# Side-chain changes in a nanobody against an L7Ae-family protein

A phenylalanine on one of the target's helices, met by aromatic side chains from the binder, is the most distinctive residue of this site. The target is a ribosomal protein L7Ae/L30e/S12e/Gadd45 domain-containing protein from a Clostridiales bacterium, and the binder is a 121-residue nanobody.

Target sequence: MNDQKVKGMIGLAVRARQAAAGSDACRILIRSGECGVLLIDSGTADNTRKKAEEMCERTGTPRRILPEGLIEAATGKSNMILGIRKGSFAEQILKESMNEE

Starting nanobody: EVQLVESGGGLVQPGGSLRLSCAASGSISGIYFMAWYRQAPGKGRELVAGIFSSGATYYADSVKGRFTISRDNAKNTLYLQMNSLRPEDTAVYYCAFYSFGSKDGGDYEYWGQGTLVTVSS

Folding the sequences together gives this model.
Amino acid sequence: MNDQKVKGMIGLAVRARQAAAGSDACRILIRSGECGVLLIDSGTADNTRKKAEEMCERTGTPRRILPEGLIEAATGKSNMILGIRKGSFAEQILKESMNEE
Amino acid sequence: EVQLVESGGGLVQPGGSLRLSCAASGSISGIYFMAWYRQAPGKGRELVAGIFSSGATYYADSVKGRFTISRDNAKNTLYLQMNSLRPEDTAVYYCAFYSFGSKDGGDYEYWGQGTLVTVSS
């Protein structure tokens, strides 16, 4: 994964109003079926991460665990969880944020 | 320093068409996204259309079906074909290129000076 490229794409998604920040906004986006990927900071507390992962699994929403601080650097906000709306931004972020193996 | 230069703006009647062009003054490596923004009087700058290095595109809802973003095969020139223009499309249009430095991994933004599009009878 190219961290700086992923950070750049997240920032672009935010500017294009394609992002929902924080647990409540992400839950709404996922439940509506409009979440193309859920991004989770690797430093997120276990309980919060597990709840997010369960919601993604239940709804078939793709998820990515990102390096600590990358979401904050991209958004300028302290949110640990960011949902990206279905579309080209989510698809490109999924492609560039692959944690293989 | 590399600069982006927009062209193709002007005065056009409602329903008309314009084609905007954007060229870099030099070589930019690592471009991953190229975009057109616009800023109408009294409003913030908004993303109108973008194209990723993969070829995937984004369009704001207000321009879908009317505007087409494209680039040449060398990927150093960006275009915006604007059809069925409306008075609300009146704005200064800016191009922006986003790249990573291959050596330092830095995230770079390049912006043009803007080109005015006026849609008026």
């Amino acid at each position: 994964m190219n961290d700086q490229k992923v950070k750049g794409m997240i920032g672009l998604a935010v500017r294009a109003r394609q992002a929902a920040a924080g647990s409540d906004a992400c839950r709404i986006l996922i439940r509506s079926g409009e979440c193309g990927v859920l991004l989770i900071d690797s430093g997120t507390a276990d309980n919060t991460r597990k709840k997010a992962e369960e919601m993604c699994e239940r709804t078939g929403t793709p998820r990515r665990i990102l390096p600590e601080g990358l979401i904050e650097a991209a958004t300028g906000k302290s949110n640990m969880i960011l949902g990206i709306r279905k579309g080209s931004f989510a698809e490109q972020i999924l492609k560039e944020s692959m944690n293989e193996e | 320093e590399v600069q982006l230069v927009e062209s193709g703006g002007g005065l056009v009647q409602p329903g008309g068409s314009l084609r905007l062009s954007c060229a870099a003054s030099g070589s930019i490596s690592g471009i991953y996204f190229m975009a057109w923004y616009r800023q109408a009087p009294g409003k913030g700058r908004e993303l109108v259309a973008g194209i990723f290095s993969s070829g995937a595109t984004y369009y704001a809802d207000s321009v879908k079906g009317r505007f087409t973003i494209s680039r040449d095969n060398a990927k150093n020139t960006l275009y915006l074909q604007m059809n069925s223009l409306r008075p609300e499309d009146t704005a200064v249009y800016y191009c922006a290129f986003y790249s990573f430095g291959s050596k330092d991994g830095g995230d770079y933004e390049y912006w043009g000076q803007g080109t005015l599009v006026t849609v008026s009878s």

All structures and outcomes come from a prediction model's assessment of each variant's interface, not from measurement. Numbering is sequential along each chain and follows no antibody scheme. Each candidate makes one change to the running best, initially the starting nanobody.

## CDR3 near the target's N-terminus

Gly105Thr alters a CDR3 glycine that only grazes target Gln4. The candidate ranks worse and is set aside. The threonine finds no consistent partner, and binder Tyr32 loses its contacts with target Lys5 and Met9. A branched residue may restrict a loop shape that glycine allows.

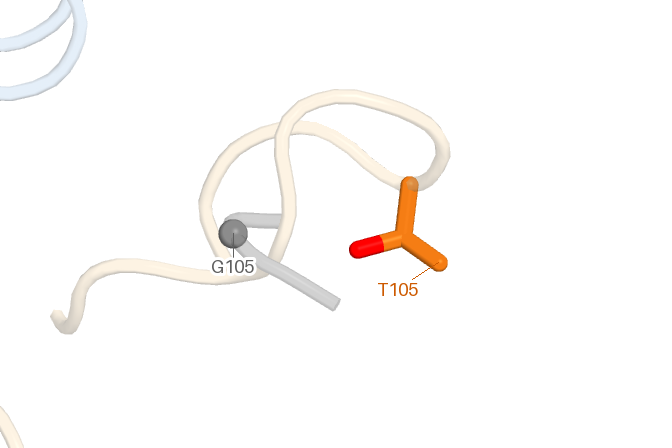
Gly105Thr, with the old binder laid onto the new pose, shows the old residue in gray and the new in orange, with no target residue (blue in the close-ups) near enough to draw. Throughout, dashed lines are the polar contacts of just the one model drawn; the text counts only contacts that most of the models share.

## The surface around target Leu12

Phe33Ile replaces a CDR1 ring that rests against target Leu12 and Phe89. The change is predicted to be strongly deleterious. Isoleucine touches target Met9 and Leu12 but misses Phe89, while binder Tyr32 loses target Met9. The shorter side chain apparently cannot span the patch that the ring covers.

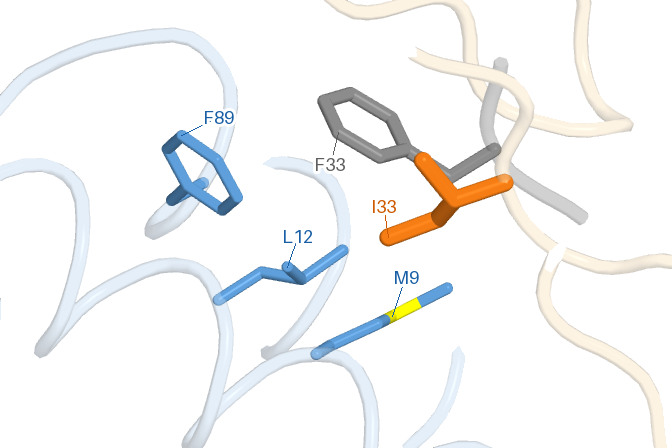
Phe33Ile is shown with target Met9, Leu12 and Phe89.

Phe33Leu puts leucine in place of the same ring on target Leu12 and Phe89. This candidate comes out far behind in the prediction. It has no reliable pose from which to read contacts, but the two aliphatic replacements together suggest that hydrophobicity alone is insufficient here. Binder Phe33 stays.

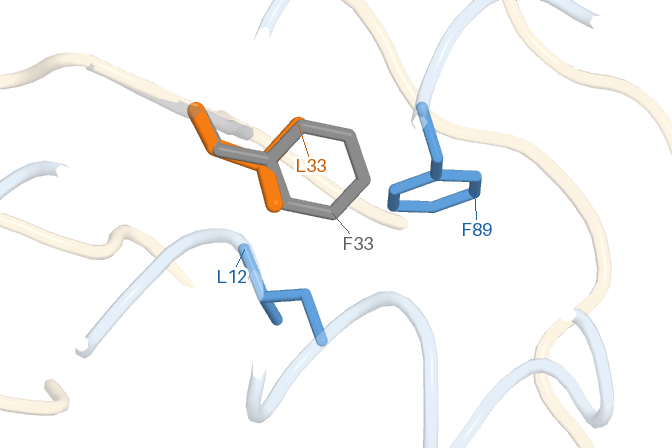
Phe33Leu is laid onto the earlier design's pose beside target Leu12 and Phe89.

In CDR3, Tyr98Asp exchanges a ring lying against target Leu12 for a short acidic side chain. The result is computed to be highly unfavorable, and the change is dropped. The binder cannot be placed with confidence. Losing the ring and bringing a charge next to leucine are both plausible costs.

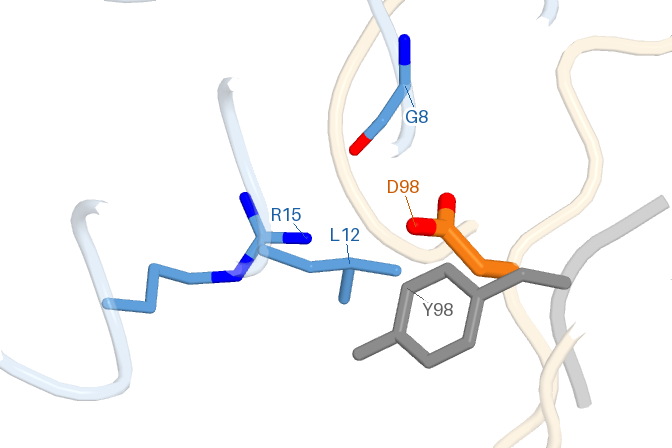
Tyr98Asp is laid onto the earlier design's pose with target Gly8, Leu12 and Arg15.

## CDR2 beside target Ser88

Ala56His enlarges a CDR2 residue in marginal contact with target Ser88 and Gln92. The candidate ranks far worse, so alanine stays. Its pose is too uncertain to explain the result, though there may be little room for an imidazole beside this helix.

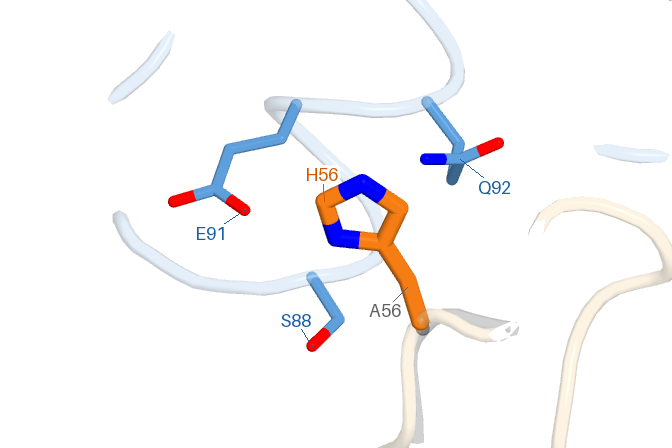
Ala56His appears with target Ser88, Glu91 and Gln92.

Thr57Val changes the next binder residue, whose backbone forms a hydrogen bond with target Ser88. The change is predicted to be neutral and is not carried forward. Valine keeps the bond, as expected for a similarly shaped residue where the contact runs through the main chain.

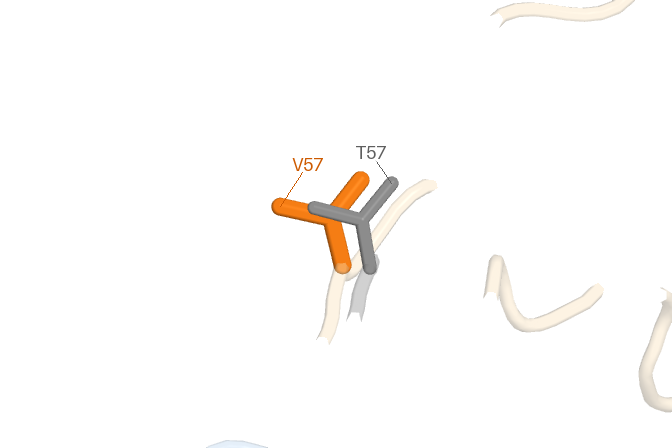
Thr57Val is shown with no target residue close enough to draw.

## The patch spanning target Leu12, Arg15 and Phe89

Phe33Trp sets a larger ring system where the binder's phenylalanine meets target Leu12 and Phe89. It ranks about level with the running best, which keeps Phe33. Tryptophan retains both contacts. Taken with isoleucine and leucine, this suggests that the position needs an aromatic face but allows some latitude in size.

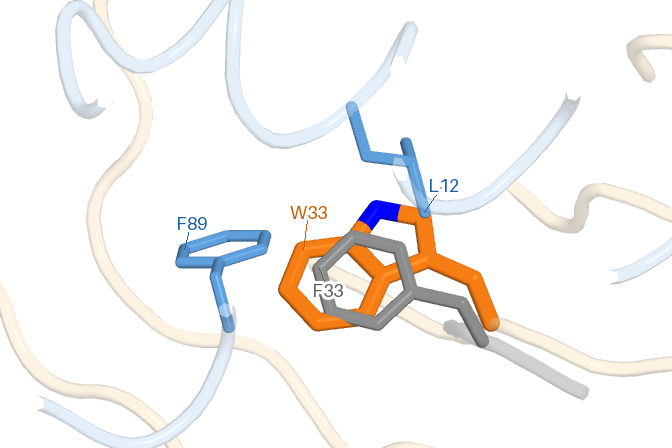
Phe33Trp is shown with target Leu12 and Phe89.

Tyr98Ala trims the CDR3 side chain on target Leu12 to a methyl group. The candidate comes out behind and is discarded. Alanine only brushes Leu12 and the pose shifts, separating binder Phe100 from target Gln4 and breaking the salt bridge from binder Glu109 to target Arg15. The ring probably helps position the rest of the loop.

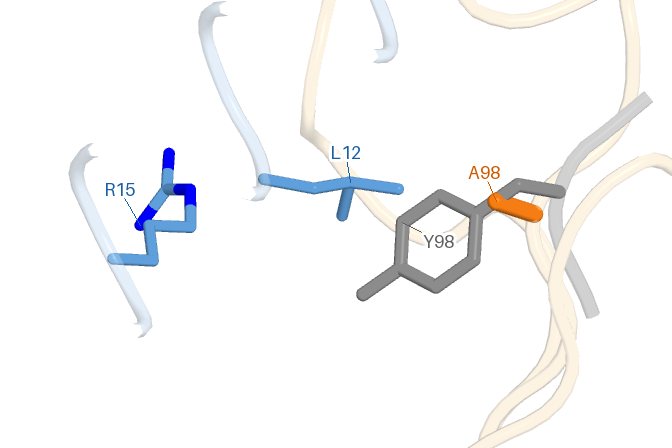
Tyr98Ala appears beside target Leu12 and Arg15.

Tyr58Ala removes a CDR2 ring that covers target Ala16, Gln18 and Phe89. The change is computed to be unfavorable and is not kept. Of those contacts only Phe89 remains, so the likely cost is reduced coverage of the target.

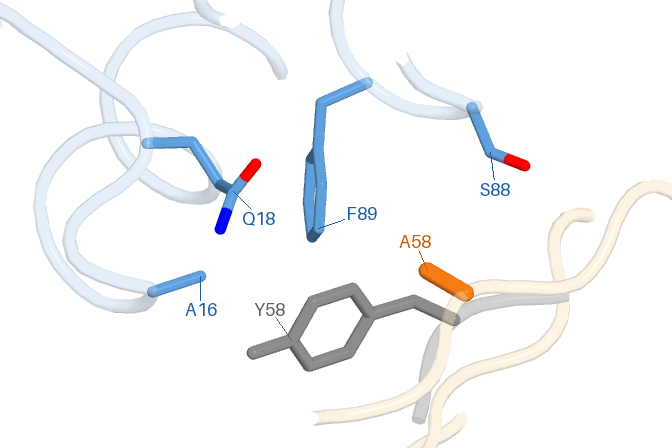
Tyr58Ala is shown with target Ala16, Gln18, Ser88 and Phe89.

Glu109Asn substitutes a shorter, neutral amide for the CDR3 glutamate paired with target Arg15. This candidate ranks far worse, and glutamate stays. Asparagine makes no lasting contact with the target, presumably because it lacks both the charge and the reach to engage the arginine.

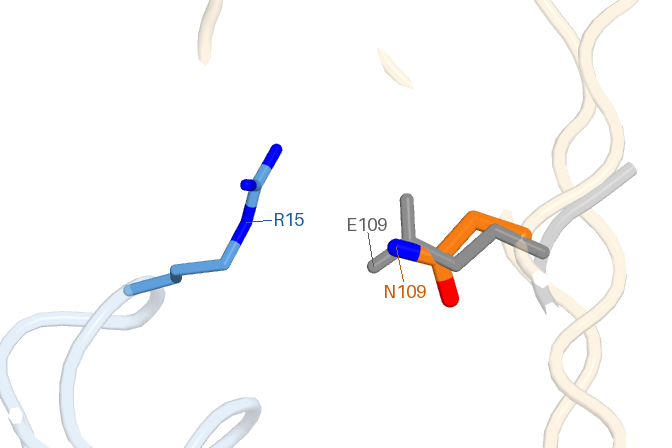
Glu109Asn appears with target Arg15.

Tyr58Phe takes the hydroxyl off the binder ring that lies on target Ala16, Gln18 and Phe89. The change is predicted to be beneficial, and the candidate becomes the running best. Phenylalanine touches the same residues, so the contacts do not explain the gain. One possibility is that the hydroxyl is partly buried without a good hydrogen-bond partner.

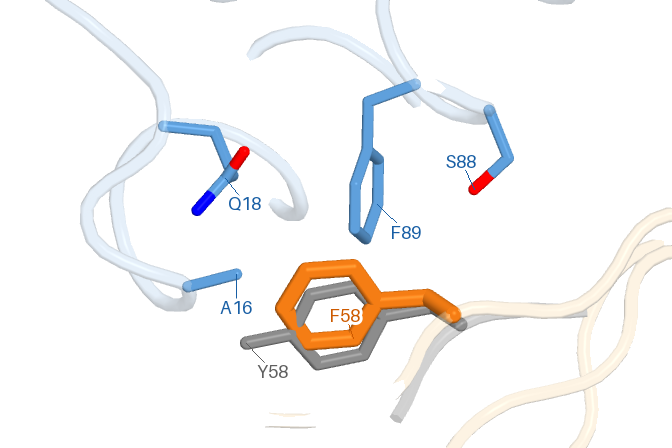
Tyr58Phe is shown with target Ala16, Gln18, Ser88 and Phe89.

With Phe58 in place, Tyr98Phe removes the hydroxyl from the CDR3 ring against target Leu12. The candidate comes out ahead in the prediction, and the running best now carries both changes. The Leu12 contact persists and no new one accounts for the gain. A wholly nonpolar ring may simply suit the leucine surface better.

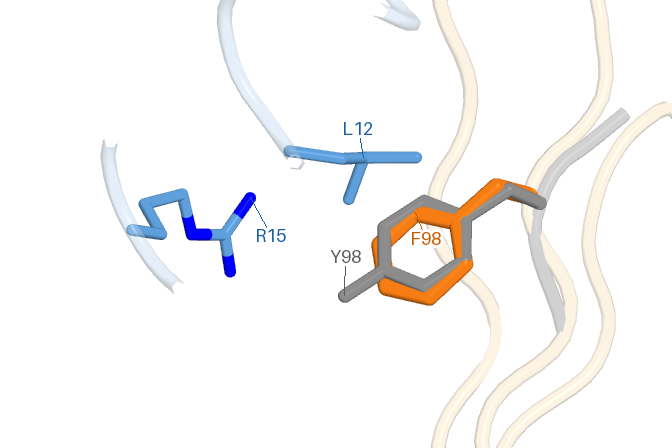
Tyr98Phe appears beside target Leu12 and Arg15.

Phe98Gly deletes that new side chain from its place on target Leu12. The change is computed to be strongly unfavorable, so Phe98 is retained. Glycine holds no stable contact, and the pose shifts. Binder Gly106 now hydrogen-bonds through its backbone to target Arg15, binder Asp107 forms a salt bridge with that arginine, and binder Tyr108 settles on Leu12. Meanwhile, binder Phe100 leaves target Asn2 and binder Glu109 loses Arg15. As with alanine, removing the ring seems to unseat CDR3, and the substitute contacts do not compensate.

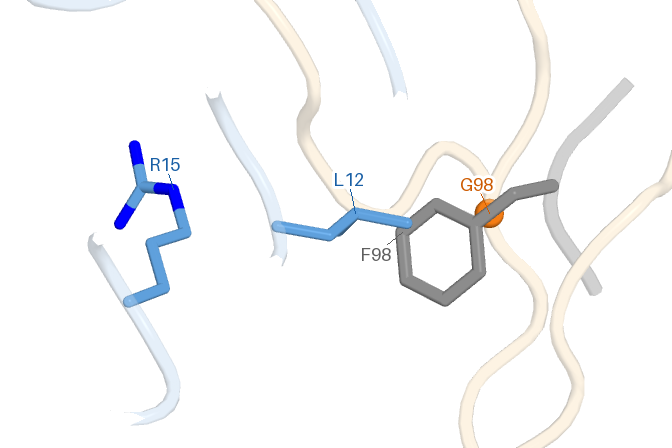
Phe98Gly is shown with target Leu12 and Arg15.

## CDR2 between target Met9 and Gln92

Phe52Arg puts a long cationic side chain in place of the CDR2 ring that contacts target Met9, Ser88, Phe89 and Gln92. The candidate falls far behind in the prediction. The binder adopts a different pose, with its arginine hydrogen-bonded to the backbone of target Glu57 and lying against target Arg58. The original, largely nonpolar niche probably accommodates a charge poorly.

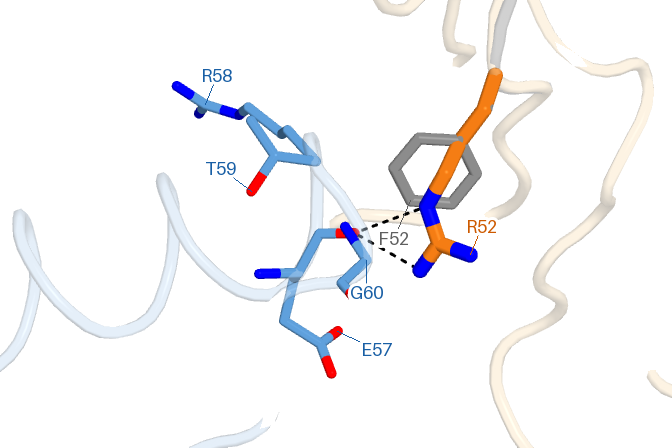
Phe52Arg, with the old binder laid onto the new pose, is shown with target Glu57, Arg58, Thr59 and Gly60.

Phe52Asn replaces the same ring, on target Met9, Ser88, Phe89 and Gln92, with a small neutral amide. It ranks far worse, leaving Phe52 in the running best. The binder again docks differently, and the asparagine just skims target Ile28. Since charged and neutral replacements both displace the binder, loss of the hydrophobic ring is the likely common cause.

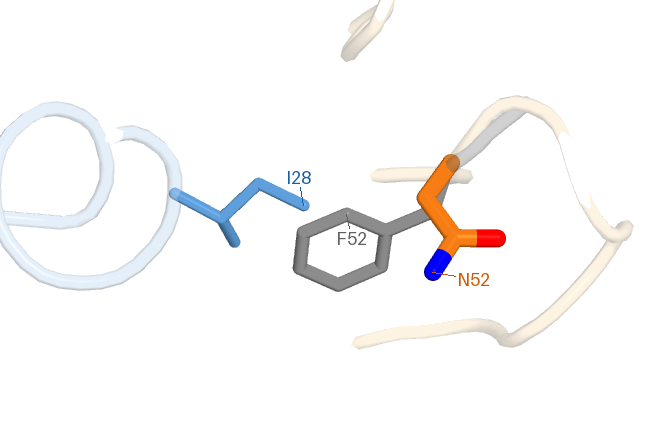
Phe52Asn, with the old binder laid onto the new pose, is shown with target Ile28.

## CDR3 beside target Gln4

Asp107Asn neutralizes a CDR3 residue that lightly touches target Gln4, Lys7 and Gly8. The change is computed to be favorable and joins the running best. Asparagine forms a hydrogen bond with the backbone of Gln4, and binder Phe100 gains contact with target Lys5, although binder Tyr32 loses target Gly8 and binder Phe52 loses target Met9. Unlike a carboxylate, the amide can donate a hydrogen bond to a backbone carbonyl, which may explain the gain.

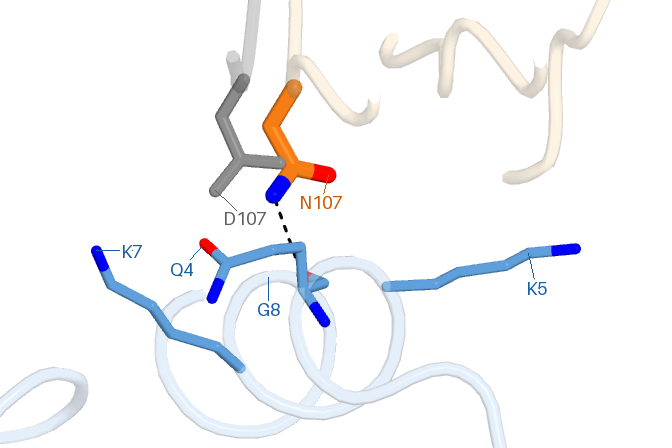
Asp107Asn appears with target Gln4, Lys5, Lys7 and Gly8.

## The whole interface

The best design overall carries Tyr58Phe, Tyr98Phe and Asp107Asn. It ranks far better than the starting nanobody, and its interface is predicted with confidence.

Final sequence: EVQLVESGGGLVQPGGSLRLSCAASGSISGIYFMAWYRQAPGKGRELVAGIFSSGATFYADSVKGRFTISRDNAKNTLYLQMNSLRPEDTAVYYCAFFSFGSKDGGNYEYWGQGTLVTVSS

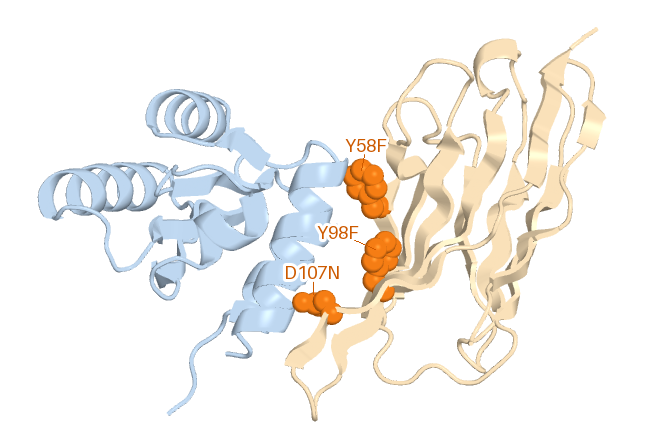
The final complex shows the target in pale blue and the binder in pale orange, with the side chains changed by Tyr58Phe, Tyr98Phe and Asp107Asn as orange spheres.

The predictions favor a binder that covers target Leu12 and Phe89 with aromatic rings. Binder position 33 spans both and accepts phenylalanine or tryptophan. Phenylalanine is the best residue tried at binder position 52, against target Ser88, Phe89 and Gln92. It is also preferred to tyrosine at position 58, on target Gln18 and Phe89, and at position 98, on target Leu12.

Around this core, the predictions favor a glutamate at binder position 109 to pair with target Arg15, an asparagine at 107 to meet the backbone of target Gln4, and the small original residues at 56 and 105. Position 57 bonds to target Ser88 through its backbone and tolerates threonine or valine. Binder Tyr32, Leu47, Ser54 and Phe100 also contact the target, but their preferences are untested.

The changes to avoid, according to the predictions, are aliphatic replacements at binder position 33, polar or charged ones at 52, loss of the ring at 58 or 98, a short neutral residue at 109, and added bulk such as histidine at 56 or threonine at 105.